The starting design is a 120-residue nanobody set against a STAS domain-containing protein from Mangrovibacter. Its structures and outcomes are all model predictions, so experiments might tell a different story.

Target sequence: MAAALQWQLDNGTLSLSGILDQGSLLPLWSQRQVICQALSEIAVGELVRVDTAGLAILLHLVATSRSQGREVVLTGVNEKLDMLSKLYNLPESVFPYTH

Starting nanobody: QVQLVESGGGLVQAGGSLRLSCAASGSIFSIGSMGWYRQAPGKQREVVATSYSDGVLKYADSVKGRFTISRDNDKNTVDLQMNNLKPEDTADYYCRARIRRLDGRYYLYWGQGTQVTVSS

Folding the sequences together gives this model.
Amino acid sequence: MAAALQWQLDNGTLSLSGILDQGSLLPLWSQRQVICQALSEIAVGELVRVDTAGLAILLHLVATSRSQGREVVLTGVNEKLDMLSKLYNLPESVFPYTH
Amino acid sequence: QVQLVESGGGLVQAGGSLRLSCAASGSIFSIGSMGWYRQAPGKQREVVATSYSDGVLKYADSVKGRFTISRDNDKNTVDLQMNNLKPEDTADYYCRARIRRLDGRYYLYWGQGTQVTVSS
Repeated sequence: MAAALQWQLDNGTLSLSGILDQGSLLPLWSQRQVICQALSEIAVGELVRVDTAGLAILLHLVATSRSQGREVVLTGVNEKLDMLSKLYNLPESVFPYTH
Repeated sequence: QVQLVESGGGLVQAGGSLRLSCAASGSIFSIGSMGWYRQAPGKQREVVATSYSDGVLKYADSVKGRFTISRDNDKNTVDLQMNNLKPEDTADYYCRARIRRLDGRYYLYWGQGTQVTVSS
């Protein structure tokens, strides 16, 4: 069975696991205001799949948190997410990530 | 290995100026963003200023117009010029950098911090 999207927010770190895509994203999206209140890190190393819609949600969380005065970094980025960021020419100031 | 070292902290009167410097050294392929964070006693660490590798600069609202971030890619340094200092700027100041190592991957590094005290 494909892994369902799950997340945990603890001390400013949003940890995501499973599949983040067009079909799974709505519960996460509905929580965006609460998540962005203290967000400093998005750990994506346990995501098994992310599509373009999933990437857009991640970028929204980064941008929203930044508008509130917080810098967010995405951690655990795999080769597919790295390739997507390059495909869309995302600069570091928009998509700040580490592997 | 990679190391960040801060300098320039100290005691200064309100209205005064300080210049902080941070130097990155070690096995570095390239440096991405470099920036300054601060933490006052009993408070959470907050971003002060960030210089991104694409040329974008970001400042906390509380320091705009007073602080200026600049970097020297030849020396792998980032400086923070702090003018018109206020007692509320008193904090430990930390350098952070996003660094691409020789394995081609990006990592975050923190310096050990430098204390800034602004007296009234």

Residues are numbered sequentially along each chain, without an antibody scheme. The binder's CDR1 and CDR2 gather around the target's helical Glu92 and Ser93, with CDR2 also reaching Arg66 and Glu71. Framework Val47 rests on Glu71 too. CDR3 lies along the target's tail, Tyr97 to His99, and touches Val73, Glu79 and Glu92. Each round mutates the running best, initially this design.

Problem: The binder's Asp54, in CDR2, rests against the target's Pro91 and hydrogen-bonds to Ser93, including its backbone. What does D54L do?

Solution: It is predicted to destabilize the complex severely. The variant cannot be placed reliably, so its contacts are unknown. Leucine is similar in size to aspartate, but its side chain cannot hydrogen-bond, which probably explains the loss.

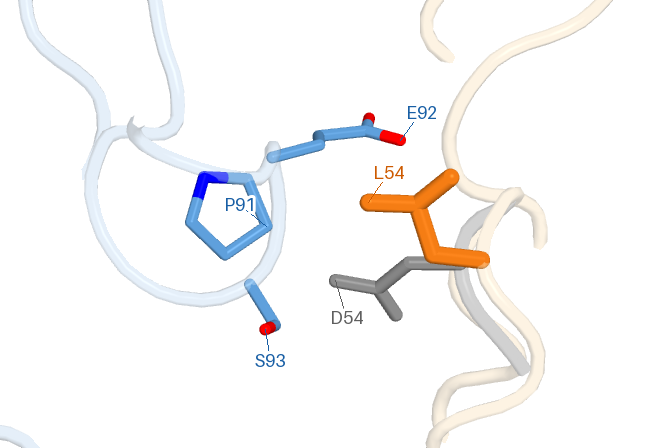
D54L laid onto the earlier pose near target Pro91, Glu92 and Ser93, with the old side chain gray, the new one orange and target residues blue. Here and below, any dashes link polar atoms that lie close in one sampled model; the text counts only contacts that most of the models share.

Problem: Tyr52, also in the binder's CDR2, hydrogen-bonds to the target's Arg66 and Glu71 and lies against Glu92 and Ser93. How does Y52K fare?

Solution: It underperforms badly in silico, and no dependable pose emerges. Despite the nearby glutamates, a flexible lysine may be a poor substitute for the ring, and it could bring positive charge close to Arg66.

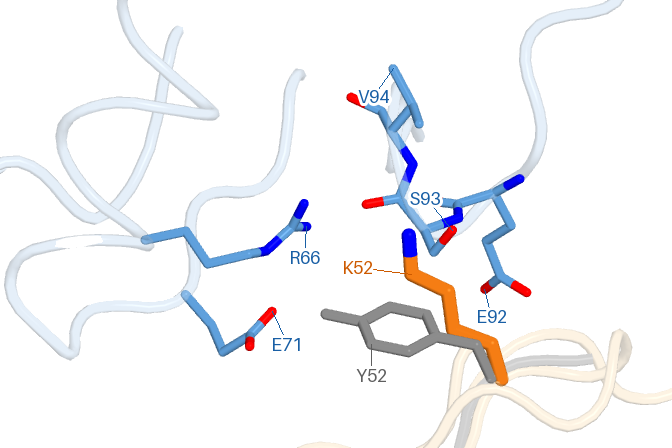
Y52K laid onto the earlier pose, with target Arg66, Glu71, Glu92, Ser93 and Val94.

Problem: The binder's CDR2 residue Lys58 leans on the target's Arg66. What follows from K58N?

Solution: The mutation is predicted to improve binding and enters the running best. Asn58 keeps the Arg66 contact and adds a hydrogen bond to the target's Glu71. A neutral amide likely suits this spot because it offers that bond without pressing one positive charge against another.

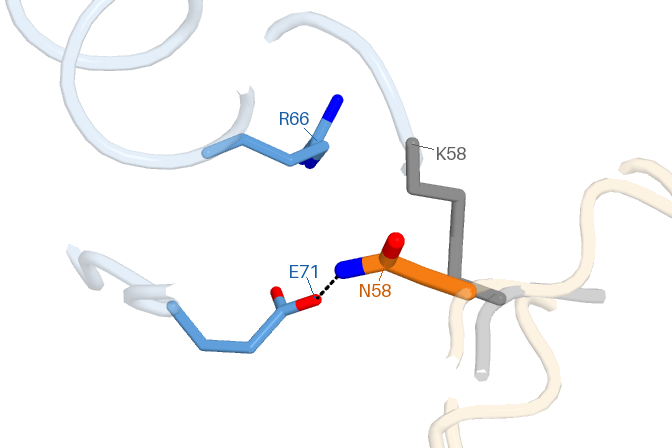
K58N beside target Arg66 and Glu71.

Problem: In the running best, the binder's CDR3 residue Arg105 lies against the target's His99. What is the effect of R105Q?

Solution: It is predicted to be very harmful. Gln105 still touches His99, so the contacts do not explain the drop. Charge may matter, since Arg105 forms a salt bridge with the target's Glu79 in the starting design, though that bridge is absent from the running best.

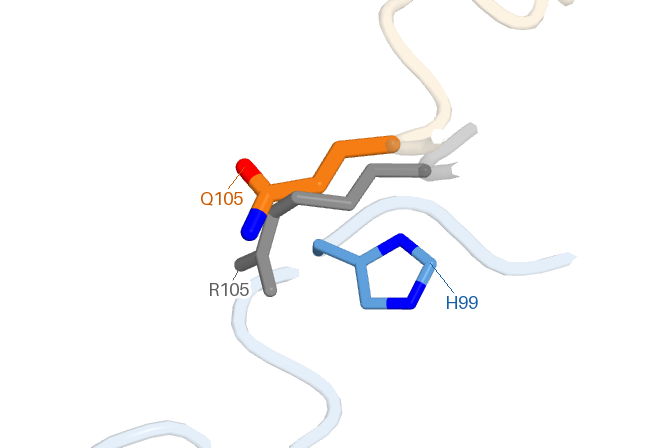
R105Q beside target His99.

Problem: The binder's Ser33, in CDR1, hydrogen-bonds to the target's Glu92, while Tyr52 spans Arg66, Glu71, Glu92 and Ser93. What happens with S33H and Y52N together?

Solution: The pair is predicted to be roughly neutral and is not kept. The nanobody shifts, and both new residues settle against Glu71. Binder Ser53 lets go of Glu92 and Val47 leaves Glu71, while framework Gln44 and Arg45 hydrogen-bond to the target's Asp10 and Asn11, respectively. These gains may offset the losses, but neither mutation can be judged separately.

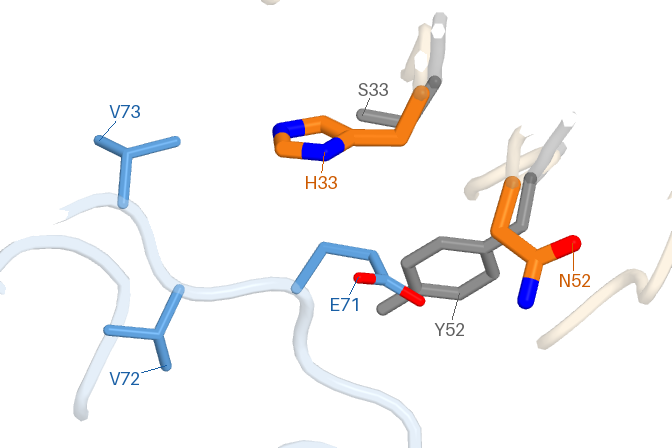
S33H and Y52N with target Glu71, Val72 and Val73, the old binder laid onto the new pose.

Problem: The binder's Leu108, in CDR3, nestles against the target's strand residue Val73 and tail residue Thr98. What comes of L108I?

Solution: It is predicted to weaken binding. Ile108 touches the same partners, so the cause is not evident from the contacts. Isoleucine branches closer to the backbone and may fit this surface less comfortably.

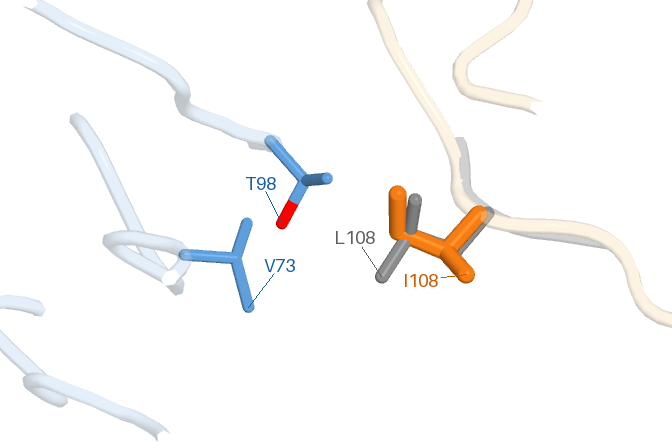
L108I against target Val73 and Thr98.

Problem: With Asn58 in place, the binder's Asp54 sits against the target's Pro91 and Ser93 and still hydrogen-bonds to the latter. How does D54L behave in this background?

Solution: Again it is predicted to impair binding sharply, leaving no trustworthy pose. Asn58 apparently cannot make up for the polar link to Ser93.

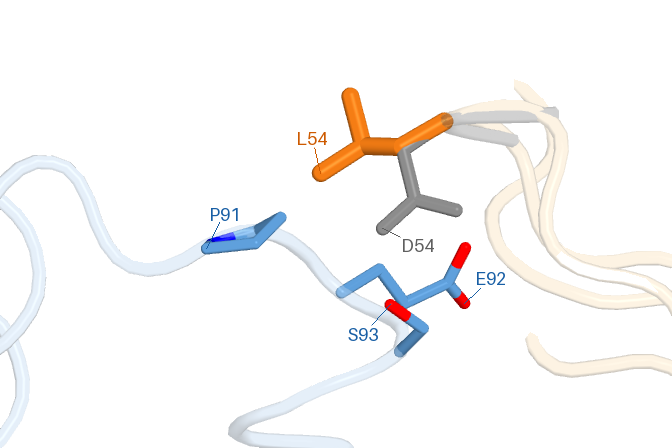
D54L laid onto the earlier pose, with target Pro91, Glu92 and Ser93.

Problem: D54G removes that same binder side chain from the target's Pro91 and Ser93 altogether. What is the result?

Solution: Glycine underperforms in silico, though less drastically than leucine. Gly54 makes no lasting target contact, and binder Asn58 slips off Arg66. Both substitutions forfeit aspartate's hydrogen bonding, but leucine may pay extra for putting greasy bulk at a polar site.

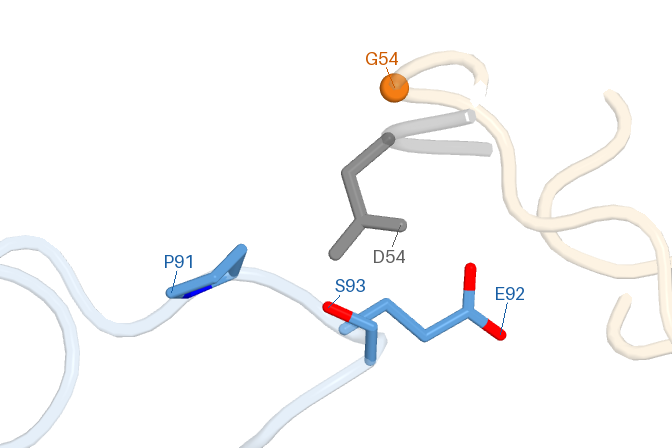
D54G near target Pro91, Glu92 and Ser93.

Problem: The binder's Gly32, in CDR1, only grazes the target's Glu92. What does G32K bring?

Solution: A large destabilization of the complex is predicted. Lys32 lies against Glu92 without forming a salt bridge, while binder Ser33 loses its hydrogen bonds to that glutamate and Ser53 loses its backbone bond. Elsewhere, the binder's Tyr37 and Arg96 engage Glu71, and Arg98 meets the target's Pro96. The added bulk seems to disturb a network worth more than these gains.

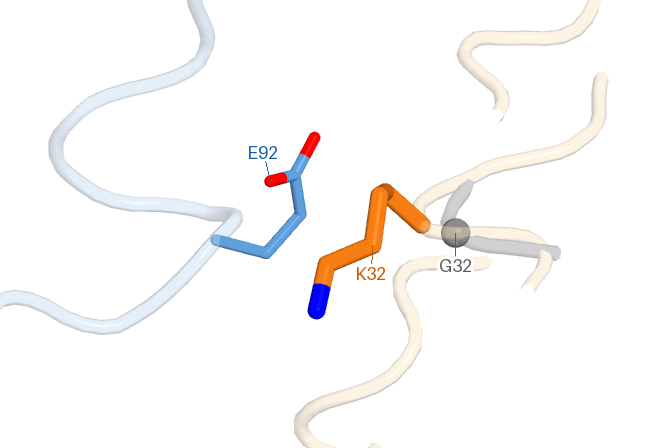
G32K beside target Glu92.

Problem: The binder's Tyr106, in CDR3, rests on the target's Tyr97 and His99 and hydrogen-bonds to His99 through its backbone. How does Y106H compare?

Solution: It is predicted to be harmless but no better, so the running best stands. His106 preserves these contacts. Binder Arg105 gains a salt bridge to Glu79, and Ser53 loses its backbone bond to Glu92. Position 106 may be tolerant because its hydrogen bonds come from the main chain.

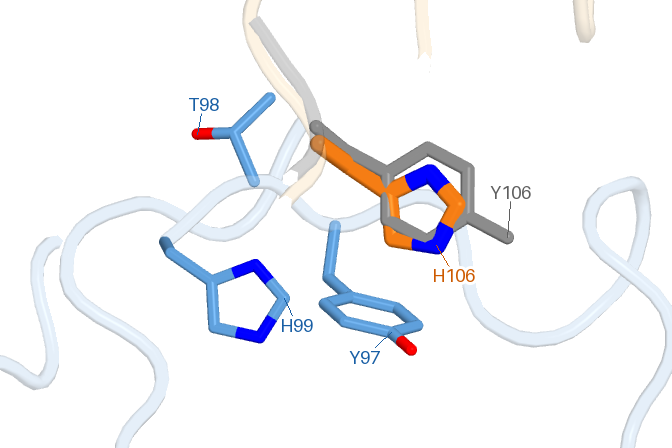
Y106H along target Tyr97, Thr98 and His99.

Problem: Back at the binder's Leu108, which covers the target's Val73 and Thr98, what does L108T do?

Solution: It is predicted to weaken binding greatly. Thr108 loses Val73 and just brushes Thr98, while binder Arg100 ends up near the target's like-charged Lys86. Threonine shares isoleucine's early branching but is smaller and more polar, so both shape and nonpolar reach probably count here.

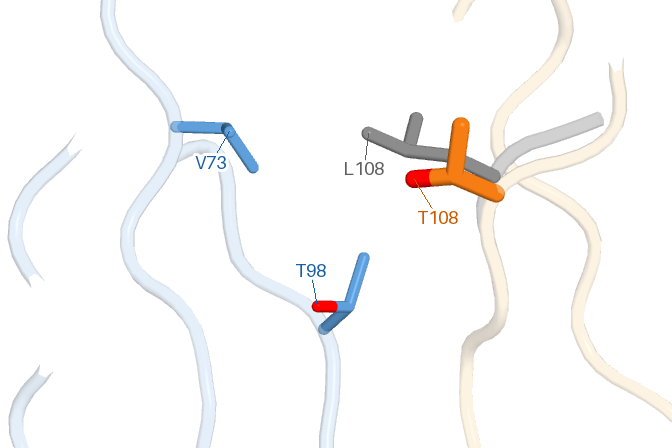
L108T near target Val73 and Thr98.

Problem: The binder's Tyr52 contacts the target's Arg66, Glu71, Glu92 and Ser93, and Asp54 holds Pro91 and Ser93. What if Y52S and D54A are combined?

Solution: Together they are predicted to be highly harmful, and the nanobody's placement becomes uncertain. Both the ring and the carboxylate are gone from around Ser93. The other mutations at position 54 suggest that losing aspartate contributes, but the blame cannot be divided.

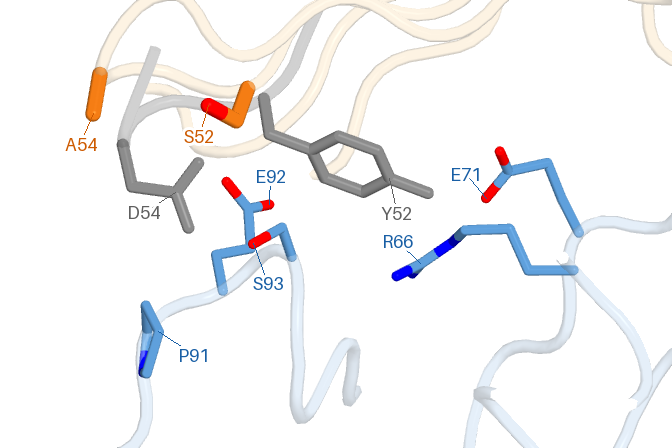
Y52S and D54A laid onto the earlier pose, with target Arg66, Glu71, Pro91, Glu92 and Ser93.

Problem: The binder's Tyr106 lies on the target's Tyr97 and His99, with backbone bonds to His99. Where does Y106L leave the design?

Solution: Predicted binding is essentially unchanged, and the mutation is set aside. Leu106 keeps the backbone bonds and the Tyr97 contact but no longer presses on His99. Binder Arg98 gains Pro96 and Thr98, Arg100 nears Lys86, Leu108 leaves Val73 and Thr98, and Ser33 loses a bond to Glu92. Amid this reshuffling, an aromatic ring at 106 appears dispensable.

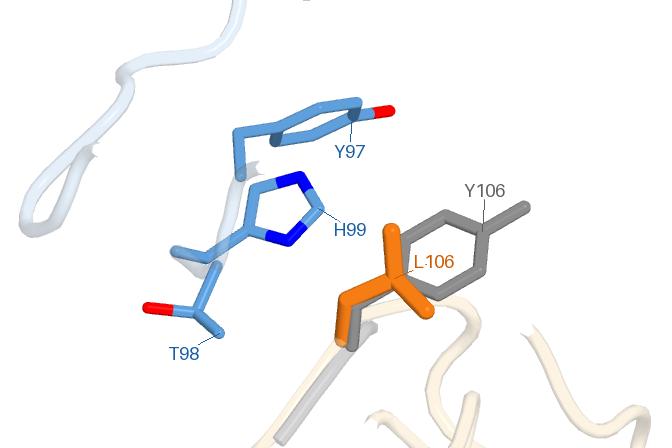
Y106L along target Tyr97, Thr98 and His99.

Problem: The binder's Arg98, in CDR3, touches the target's Glu92 and Tyr97, forming a salt bridge with the first and a hydrogen bond to the backbone of the second. How does R98M fare?

Solution: It is predicted to destabilize the complex markedly. Met98 rests on Tyr97 and Thr98 but makes neither polar link. Binder Asp54 also loses its bond to the Ser93 backbone, Tyr106 its packing on His99, and Leu108 its contact with Val73. Arginine's charged tip likely ties the helix and tail portions of the interface together.

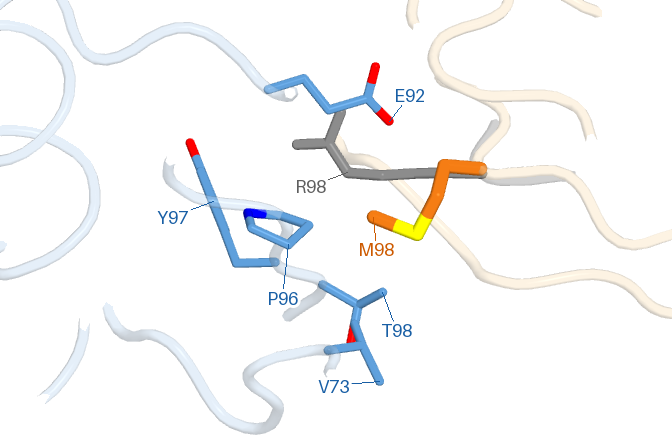
R98M among target Val73, Glu92, Pro96, Tyr97 and Thr98.

Problem: The binder's Asp54 engages the target's Pro91 and Ser93, while Asn58 touches Arg66 and hydrogen-bonds to Glu71. What do D54A and N58D do together?

Solution: They underperform by a wide margin in silico, with no credible pose. Alanine cannot replace the side-chain bonding to Ser93, and Asp58 might be repelled by Glu71 even if Arg66 attracts it. Neither effect is isolated.

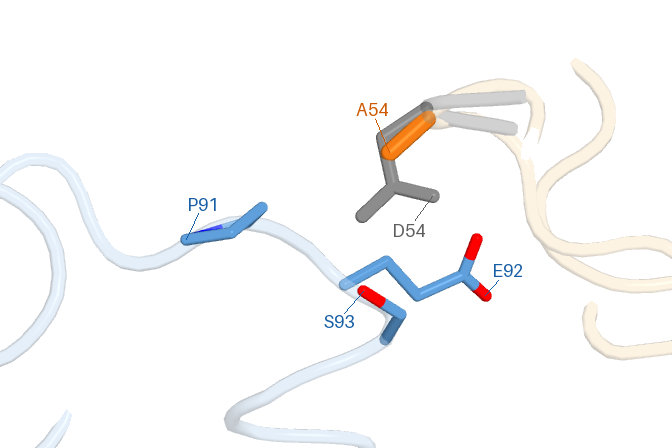
D54A laid onto the earlier pose, with target Pro91, Glu92 and Ser93.

Problem: The binder's Tyr52 hydrogen-bonds to the target's Arg66 and Glu71 and lies on Glu92 and Ser93, while Tyr106 sits along Tyr97 and His99. What happens when Y52F and Y106F remove both hydroxyls?

Solution: The pair is predicted to strengthen binding, and both mutations join the running best. Phe52 gives up the hydrogen bonds but fits against Glu71, Glu92 and Ser93. Phe106 retains only the backbone bonds to His99. The ring at 52 may matter more than its hydroxyl, although the contacts do not explain the gain and neither mutation alone can claim it.

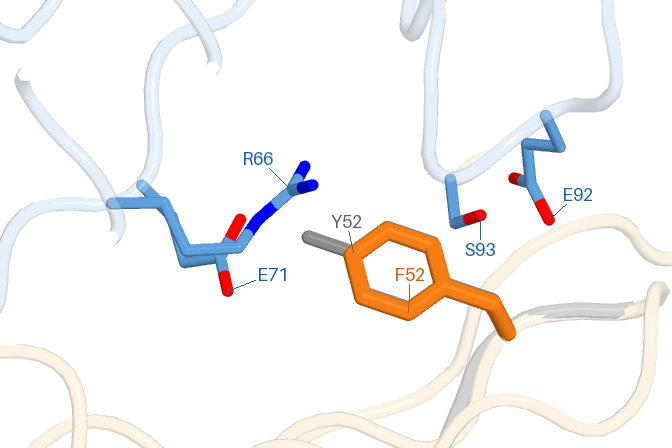
Y52F with target Arg66, Glu71, Glu92 and Ser93.

Problem: The binder's Val56, in CDR2, sits against the target's Ser93. What is the outcome of V56T?

Solution: It is predicted to impair binding and is not kept. Thr56 stays against Ser93 and adds a hydrogen bond to it, but binder Asp54 loses its close packing on that serine. The new hydroxyl may unsettle its neighbour, or its bond may not repay the cost of shedding water.

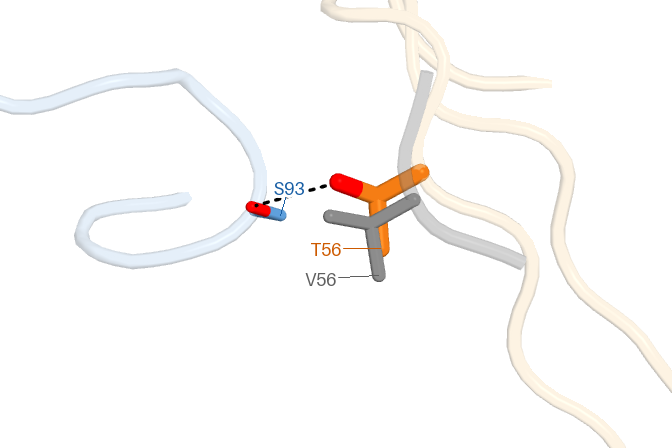
V56T beside target Ser93.

The best design overall carries Y52F, K58N and Y106F. It far outperforms the starting nanobody in silico, and its interface is predicted with moderate confidence.

Final nanobody: QVQLVESGGGLVQAGGSLRLSCAASGSIFSIGSMGWYRQAPGKQREVVATSFSDGVLNYADSVKGRFTISRDNDKNTVDLQMNNLKPEDTADYYCRARIRRLDGRFYLYWGQGTQVTVSS

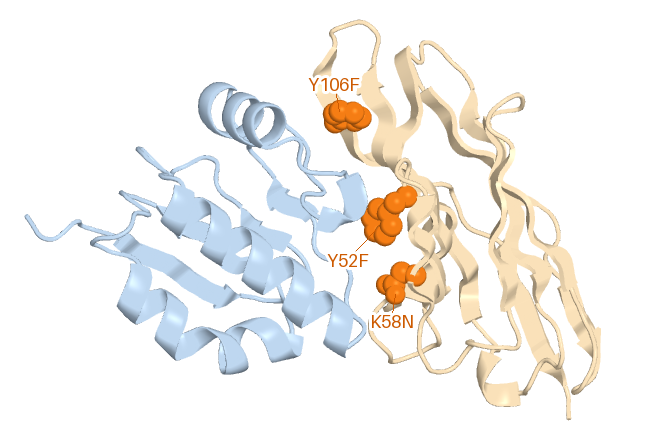
The whole final complex, with the target pale blue, the binder pale orange and the side chains that differ from the start as orange spheres.

What does this target want from a binder? The predictions favor a polar network around its Glu92 and Ser93. Binder Ser33 and Ser53 hydrogen-bond to Glu92, Asp54 holds Ser93, and Arg98 links Glu92 to the tail. Beside them, the favored choices are a phenylalanine ring at 52, nonpolar valine at 56, and neutral asparagine at 58, facing the target's Arg66 and Glu71.

Along the target's tail, the predictions favor arginine at binder position 105 and leucine at 108. Position 106 accepts varied side chains, with its backbone staying bonded to His99.

In this pose, the predictions argue against replacing Asp54, removing the charge at 98 or 105, putting lysine at 32 or 52, and using isoleucine or threonine at 108. They also caution against valuing a new contact in isolation, since it may come at the expense of the network already around Glu92 and Ser93.